# Fitting a nanobody to a Bacteroidota peptidase A2 domain protein

Burying an oily side chain is usually favorable, but burying a polar one carries a cost unless something replaces its hydrogen bonds to water. This site on a peptidase A2 domain-containing protein from Bacteroidota mixes both kinds, with leucines, isoleucines and valines lying among histidines and acidic residues. A binder has to cover one sort without stranding the other.

The target sequence: MAKIPVELIELEHHNYHLLVQGKFEDGEKGYWIIDTGASKTVFDKKLEQYYTLVEPASDEEYQSAGISEGMVETGVGELQAMAFGKLKIKAQKVALINLEHVNEIYRKYRDVRICGLLGSDLLKKYQCVIDYKYETISFSRPRK

The starting binder, a nanobody: EVQLVESGGGLVQAGGSLRLSCVASGITISDSLMAWYRQPPGNERDWVATIFNSALFYADSVKGRFTVSRDNAKNTLYLQMNSLEPEDTATYYCWDHDNDIWGQGTLVTVSS

Predicted structure:
């Protein structure tokens, strides 16, 4: 189990986002929006050095990865393993969306790079607990 | 073919409310990055609001007055506009970022 801080960010008008920092194998850092309302984890399509494009073999492959039909145009990638605190999450399939627009908006509030959005697939797999009182998120090894 | 069709625009007095709709066809907009833009008469198209899954973003000029939302069952993006001001007069467009598709727009006129 790894427990790490989240940053509770208030975009104007009580619009709150939770951010958590992850670290790639090359030591670079990226911020993730935690989104329990998202079914799939999304990664920035422009960060090509951290994933390999995946060509879907069938609609079944898309559904097993939890990719909606509307995300087919954006693609699927195999994101490399990365760390959240001391817990390393394994390489896994993610949806790819160009996040330039999101980062242009975010730059007004924080000097951070949003690299993705953590969805329910990853949050459930790693048995995450989001704690607003202590502003932490915990990750536990998957129970396979 | 992929289309976005806006509706709900019209003439409204200052202080009033309107709800704009953007119905998508040919694509599913659940889990997609969608936005509203507006183009005031004689001006450039300005960003209004963005929805990225559940994450919401608003331009400073509309914060606290406008709300973006999505109904996945109807494949429809909404913009609820409250406390309308004459400077909100514009043609409003919805944008599907992932497919880079724009609607044809719906005109909102706010009279004083």
């Amino acid at each position: 189990m790894a427990k790490i801080p989240v940053e509770l960010i208030e975009l104007e008008h009580h619009n709150y986002h939770l951010l958590v920092q992850g670290k790639f194998e090359d030591g670079e850092k990226g911020y993730w929006i935690i989104d329990t309302g998202a079914s799939k984890t999304v990664f920035d399509k422009k960060l090509e050095q951290y994933y390999t494009l995946v060509e879907p073999a069938s609609d079944e492959e898309y559904q097993s990865a939890g990719i909606s039909e509307g995300m087919v145009e954006t693609g699927v990638g195999e994101l490399q393993a990365m760390a959240f605190g001391k817990l390393k999450i394994k390489a896994q399939k993610v949806a790819l969306i160009n996040l330039e627009h999101v980062n242009e908006i975010y730059r007004k509030y924080r000097d951070v790079r949003i690299c993705g959005l953590l969805g329910s697939d990853l949050l459930k797999k790693y048995q995450c607990v989001i704690d607003y009182k202590y502003e932490t998120i915990s990750f536990s090894r998957p129970r396979k | 073919e992929v289309q976005l069709v806006e509706s709900g625009g019209g003439l409204v007095q200052a202080g009033g409310s309107l709800r704009l709709s953007c119905v998508a066809s040919g694509i599913t907009i659940s889990d997609s990055l969608m936005a509203w833009y507006r183009q005031p008469p004689g001006n450039e198209r300005d960003w209004v609001a963005t929805i990225f899954n559940s994450a919401l973003f608003y331009a400073d000029s509309v914060k606290g007055r406008f709300t973006v939302s999505r109904d996945n069952a109807k494949n429809t993006l909404y913009l609820q506009m409250n406390s309308l001001e004459p400077e909100d007069t514009a043609t409003y467009y919805c944008w599907d970022h992932d497919n880079d598709i724009w609607g044809q727009g719906t005109l909102v006129t706010v009279s004083s």

All structures and binding effects here come from computation rather than experiment. Each round is compared with the reference, the best design so far. Numbering runs sequentially along each chain, not by an antibody scheme, and CDR1 to CDR3 are the binder's variable loops.

## 1. L33N/A55Q

Does L33N/A55Q weaken or strengthen the binder's grip? It weakens the predicted grip greatly, and the starting design remains the reference.

Leu33 in CDR1 only grazes the target's Ile97, Asn98, His101 and Val102, while Ala55 in CDR2 brushes target His17 and Asp35. With both turned into polar amides, no reliable bound structure emerges, and neither substitution can be blamed alone.

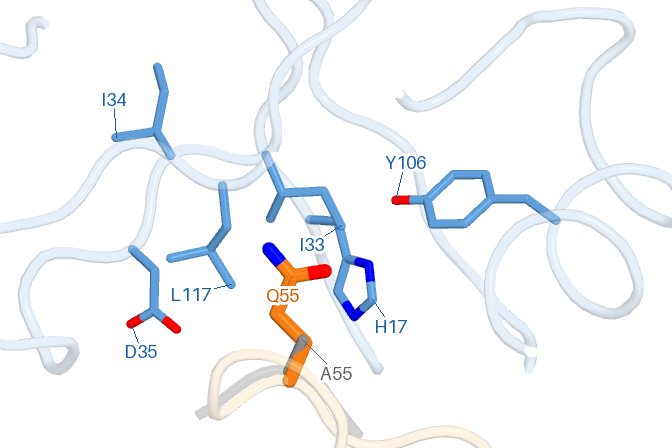
A55Q laid onto the earlier pose near target His17, Ile33 and Asp35, with the old side chain gray, the new one orange and target residues blue. Throughout, dashed lines are the polar contacts of just the one model drawn; the text follows the consensus of the predictions, so the two can differ.

## 2. A55V

What does A55V do to affinity? It raises the computed affinity and becomes the reference.

Where alanine hardly reached the target, Val55 rests against its His17, Ile33, Asp35 and Leu117. Binder Phe52 also gains contact with target Ile97, although binder Ser54 loses its backbone hydrogen bond to Asp35. Valine's extra methyl groups probably fill a small, partly hydrophobic gap.

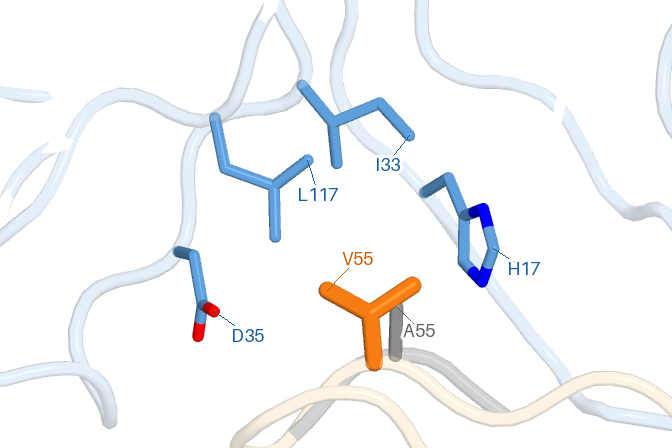
A55V with target His17, Ile33, Asp35 and Leu117.

## 3. S54R

Could S54R give a tighter hold? No, the modelled hold is looser, so serine stays.

In CDR2, Ser54 hydrogen bonds to target Asp35 through its side chain. Arginine bonds through its backbone instead and leans on target Gly37, while binder Asp31 loses a hydrogen bond to target Ser68. No salt bridge forms with the nearby acid, suggesting that a small hydroxyl suits this spot better than a long, charged chain.

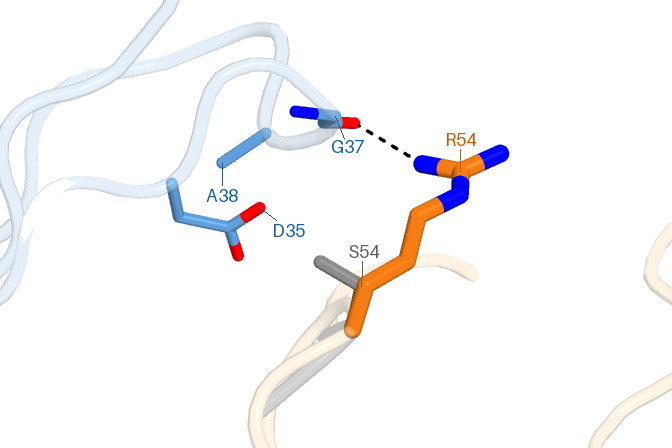
S54R with target Asp35, Gly37 and Ala38.

## 4. H97Y

If the reference acquires H97Y, which way does binding move? Sharply downward, by prediction, and the substitution is dropped.

His97 in CDR3 lies against target Asn98 and hydrogen bonds to its backbone. Tyrosine bonds to the Asn98 side chain instead and reaches target His101, which loses its contact with binder Trp95. The larger ring may be disrupting a better arrangement than it creates.

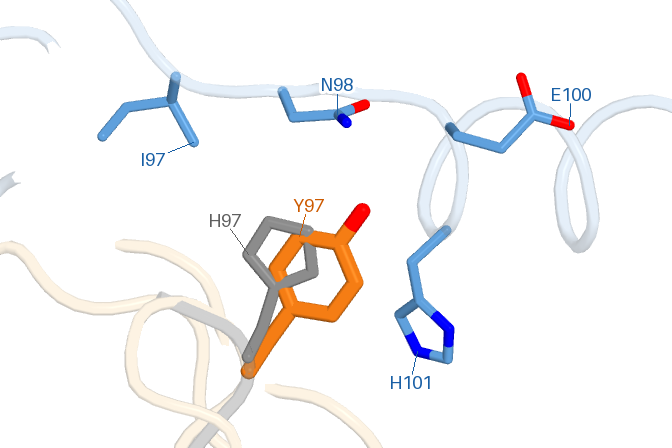
H97Y with target Ile97, Asn98, Glu100 and His101.

## 5. F52Y

Does F52Y strengthen or weaken the grip? The computed grip is far weaker, so phenylalanine is kept.

Phe52 in CDR2 nestles among the target's Val42, Ile97, Leu99, Val102 and Leu117. Tyrosine retains only Val42 and Leu117, though binder Asn53 picks up target Gly37. The likely trouble is that an oily pocket offers the added hydroxyl no partner.

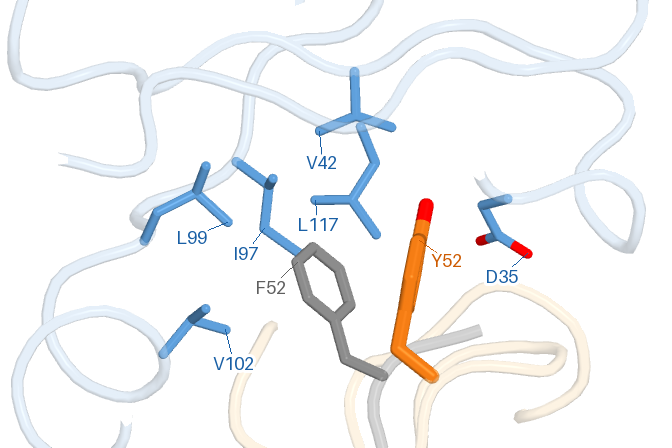
F52Y with target Val42, Ile97, Leu99, Val102 and Leu117.

## 6. N53K

How does N53K affect affinity? Predicted affinity rises, and the reference now carries A55V/N53K.

Asn53 in CDR2 touches target Ala38, whereas lysine reaches Leu117 as well. Next door, binder Ser54 regains its backbone hydrogen bond to target Asp35 and bonds to the backbone of Gly37, while Phe52 lets go of target Ile97. No salt bridge appears, so the benefit may come from lysine's hydrocarbon stem and a better seated loop.

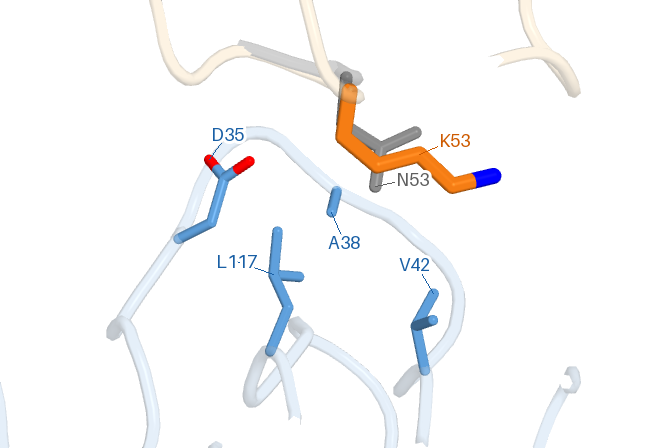
N53K with target Asp35, Ala38, Val42 and Leu117.

## 7. Y58H

Could Y58H tighten the hold? No, the predicted hold stays similar, and the reference stands.

Tyr58 in CDR2 rests on target Glu12. Histidine keeps that contact and adds backbone and side-chain hydrogen bonds to it, while binder Asp60 bonds to target Tyr109. These bonds may do little more than replace those already made with water.

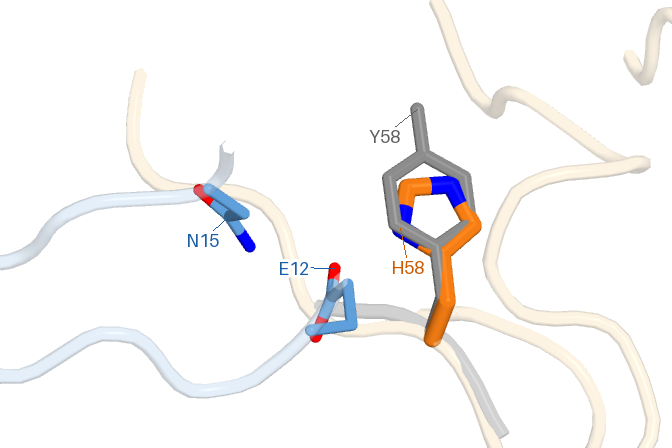
Y58H with target Glu12 and Asn15.

## 8. K53I/Y58N

Where would binding go with K53I/Y58N? Probably nowhere: the prediction is flat, and neither substitution is kept.

Ile53 preserves lysine's contacts with target Ala38 and Leu117 and adds Val42. Asn58 hydrogen bonds to target Glu12 much as histidine did. Among other shifts, binder Ser54 trades its bond to target Gly37 for one to Asp35. The result fits the idea that position 53 mainly supplies nonpolar surface, although the substitutions could be offsetting each other.

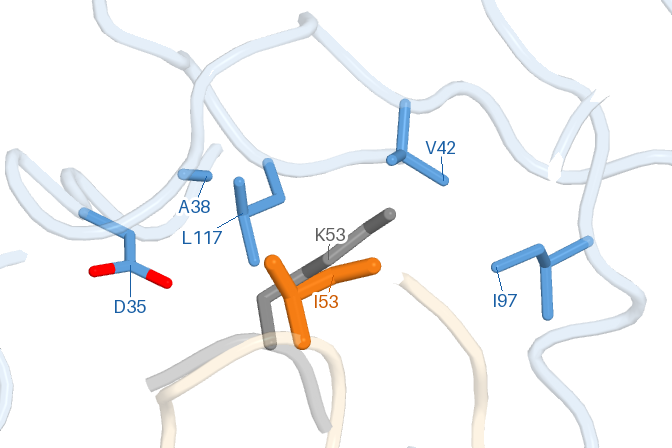
K53I with target Ala38, Val42 and Leu117.

## 9. F52H

Is the grip weaker or stronger with F52H? Much weaker in the model, so Phe52 stays.

The reference's phenyl ring sits against target Val42, Leu99, Val102 and Leu117. The histidine variant cannot be placed with confidence. As with tyrosine, a more polar ring seems poorly matched to this hydrocarbon lining.

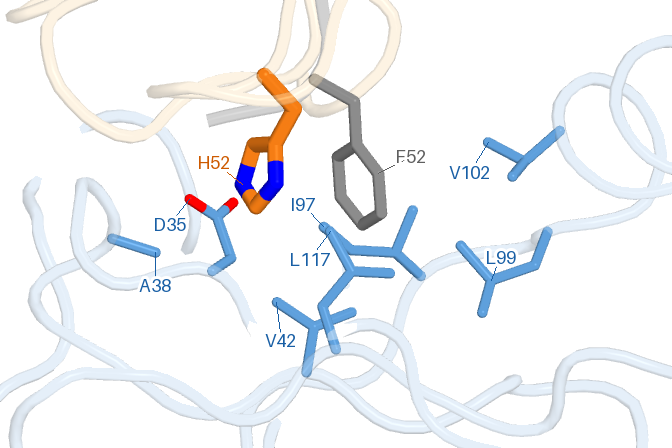
F52H with target Val42, Leu99, Val102 and Leu117.

## 10. L56G

What happens to affinity with L56G? Nothing meaningful; computed affinity holds steady, and leucine is retained.

Leu56 in CDR2 uses its backbone to hydrogen bond with target Asn15 and His17. Glycine keeps the His17 bond. Elsewhere, binder Ser32 and Leu33 settle onto target Ile97, and Ser54 loses its bond to target Gly37. The leucine side chain apparently contributes little.

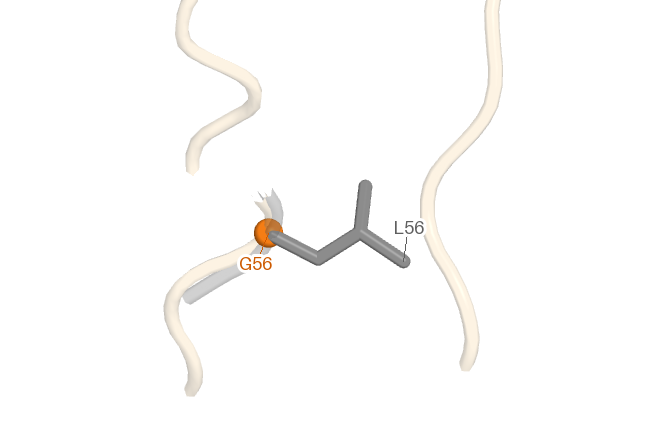
L56G, with no target residue near enough to be drawn.

## 11. D100N

Might D100N produce a tighter hold? No, the expected hold is about the same, and the reference is unchanged.

Neither aspartate nor asparagine makes a lasting target contact from this CDR3 position, which probably explains why removing the charge matters so little.

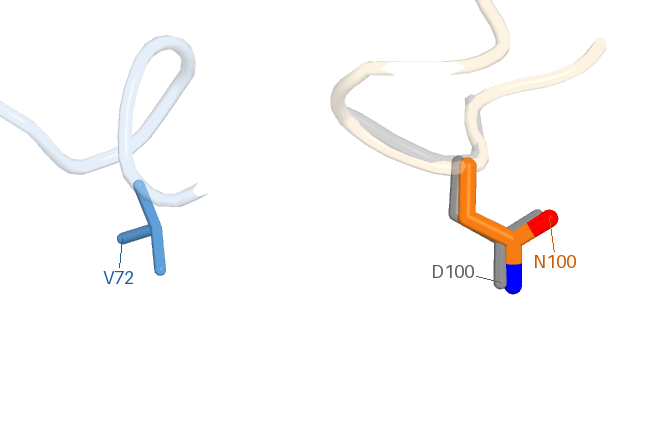
D100N with target Val72.

## 12. S54P

Which direction would S54P move binding? Steeply downward, according to the prediction, so it is set aside.

Binder Ser54 hydrogen bonds through its backbone to target Asp35, and through its hydroxyl to the backbone of Gly37. Proline has neither an amide hydrogen nor a hydroxyl, and it restricts the loop's shape. Any of these could matter, but the variant yields no dependable complex to inspect.

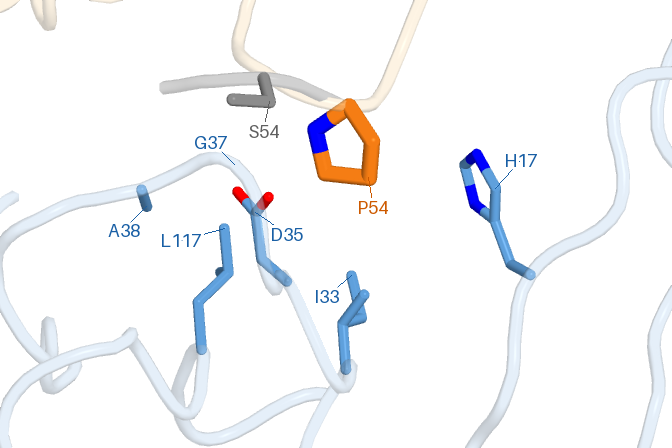
S54P with target Asp35, Gly37 and Ala38.

## 13. T50V/K53R

Does T50V/K53R weaken or strengthen the grip? It severely weakens the modelled grip, and both substitutions are discarded.

Thr50 in CDR2 touches and hydrogen bonds to target His101, while Lys53 lies on target Ala38 and Leu117. Valine removes the hydroxyl, and arginine brings a broader charged tip. The hydroxyl's loss is a plausible cause, but with no trustworthy structure and neither change tested alone, the question stays open.

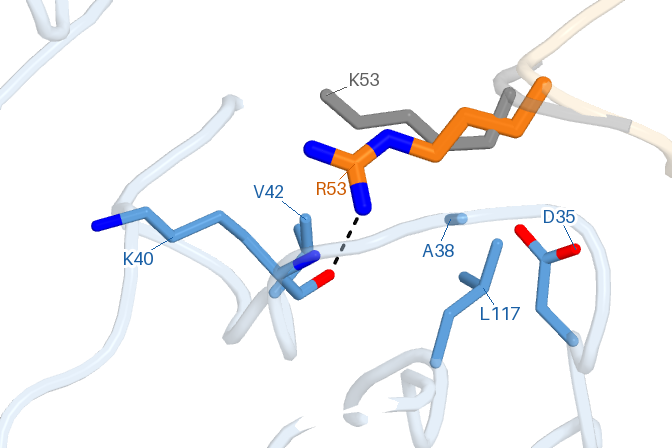
K53R with target Asp35, Ala38, Lys40 and Leu117.

## 14. V55H/D98L

What does V55H/D98L do to affinity? It lowers predicted affinity greatly, leaving the reference in place.

Binder Val55 fits against target His17, Ile33 and Asp35, while Asp98 in CDR3 only skims target Thr74 and Ile97. The variant's placement is uncertain. Histidine, like glutamine in round 1, may be too large or polar for position 55, though each arrives with a second substitution.

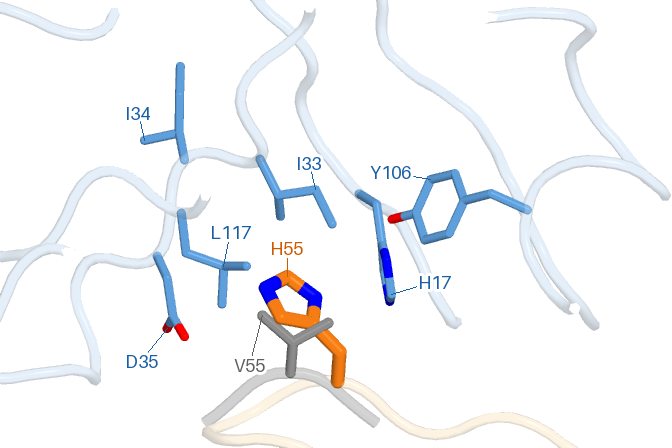
V55H with target His17, Ile33, Asp35 and Tyr106.

## 15. T28L/H97N

Could T28L/H97N give a tighter hold? Yes, the predicted hold is tighter, and both substitutions join the reference.

Thr28 in CDR1 has no stable partner, but leucine meets target Met71, a good hydrophobic match. Binder Val2 now touches target Val72, binder Gly26 forms a backbone-to-backbone hydrogen bond with that same valine, and binder Leu33 reaches target Ile97. In CDR3, Asn97 keeps histidine's bond to the target Asn98 backbone while giving up the packing. The wider interface may explain the gain, but the credit cannot be divided.

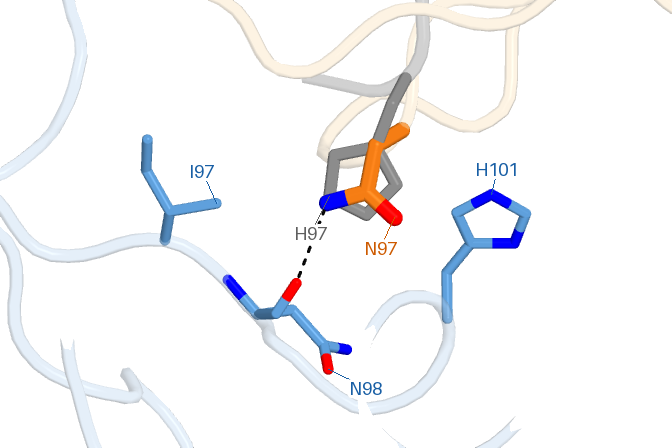
H97N with target Ile97, Asn98 and His101.

## 16. L56T/D98Y

If the reference takes on L56T/D98Y, where does binding move? Probably nowhere; computed binding stays level, and the pair is not kept.

Thr56 preserves the backbone bonds to target Asn15 and His17. Binder Asp98 touches target Ile97 and bonds to the Asn98 backbone, whereas tyrosine lies on target Val72 and Thr74 and bonds to the Gly75 backbone. This looks like an even exchange of contacts.

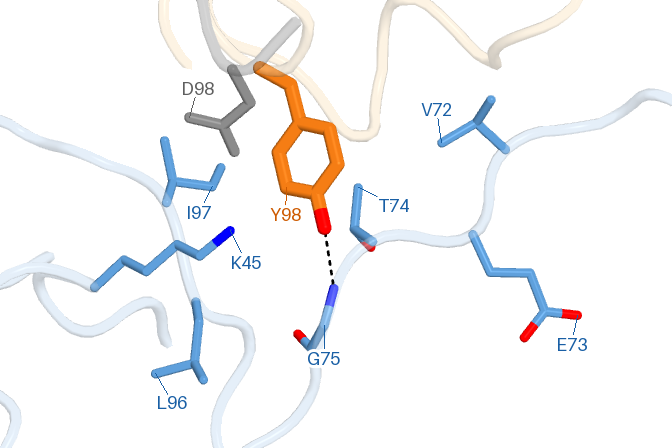
D98Y with target Val72, Thr74, Gly75 and Ile97.

## What this target wants

The best design is that of round 15, carrying T28L/N53K/A55V/H97N. It is predicted to bind far better than the start, with a confidently modelled interface.

Its sequence: EVQLVESGGGLVQAGGSLRLSCVASGILISDSLMAWYRQPPGNERDWVATIFKSVLFYADSVKGRFTVSRDNAKNTLYLQMNSLEPEDTATYYCWDNDNDIWGQGTLVTVSS

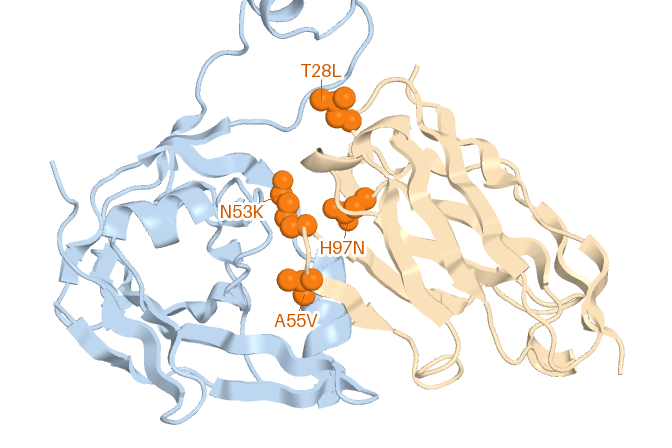
The final complex, with the target pale blue, the binder pale orange and the side chains of T28L/N53K/A55V/H97N as orange spheres.

The predictions favor an interface centered on CDR2. Binder position 52 suits a nonpolar phenyl ring among target Val42, Leu99, Val102 and Leu117. Position 55 suits a compact hydrophobe such as valine, 54 a small hydrogen bond donor, and 53 lysine or possibly isoleucine. Around this core, binder Trp47, Thr50 and Trp95 meet target His101, and Phe57 covers a patch including target Leu11, Ile105 and Tyr106, though none of these is tested alone.

Beyond the core, the predictions favor leucine at 28, against target Met71, together with asparagine at 97, bonded to the target Asn98 backbone. Binder positions 56, 58 and 100 appear tolerant, and extra hydrogen bonds to target Glu12 bring no evident gain.

The predictions argue against polar rings at 52, arginine or proline at 54, and tyrosine at 97. More tentatively, they also disfavor large polar side chains at 55 and the loss of the hydroxyl at 50.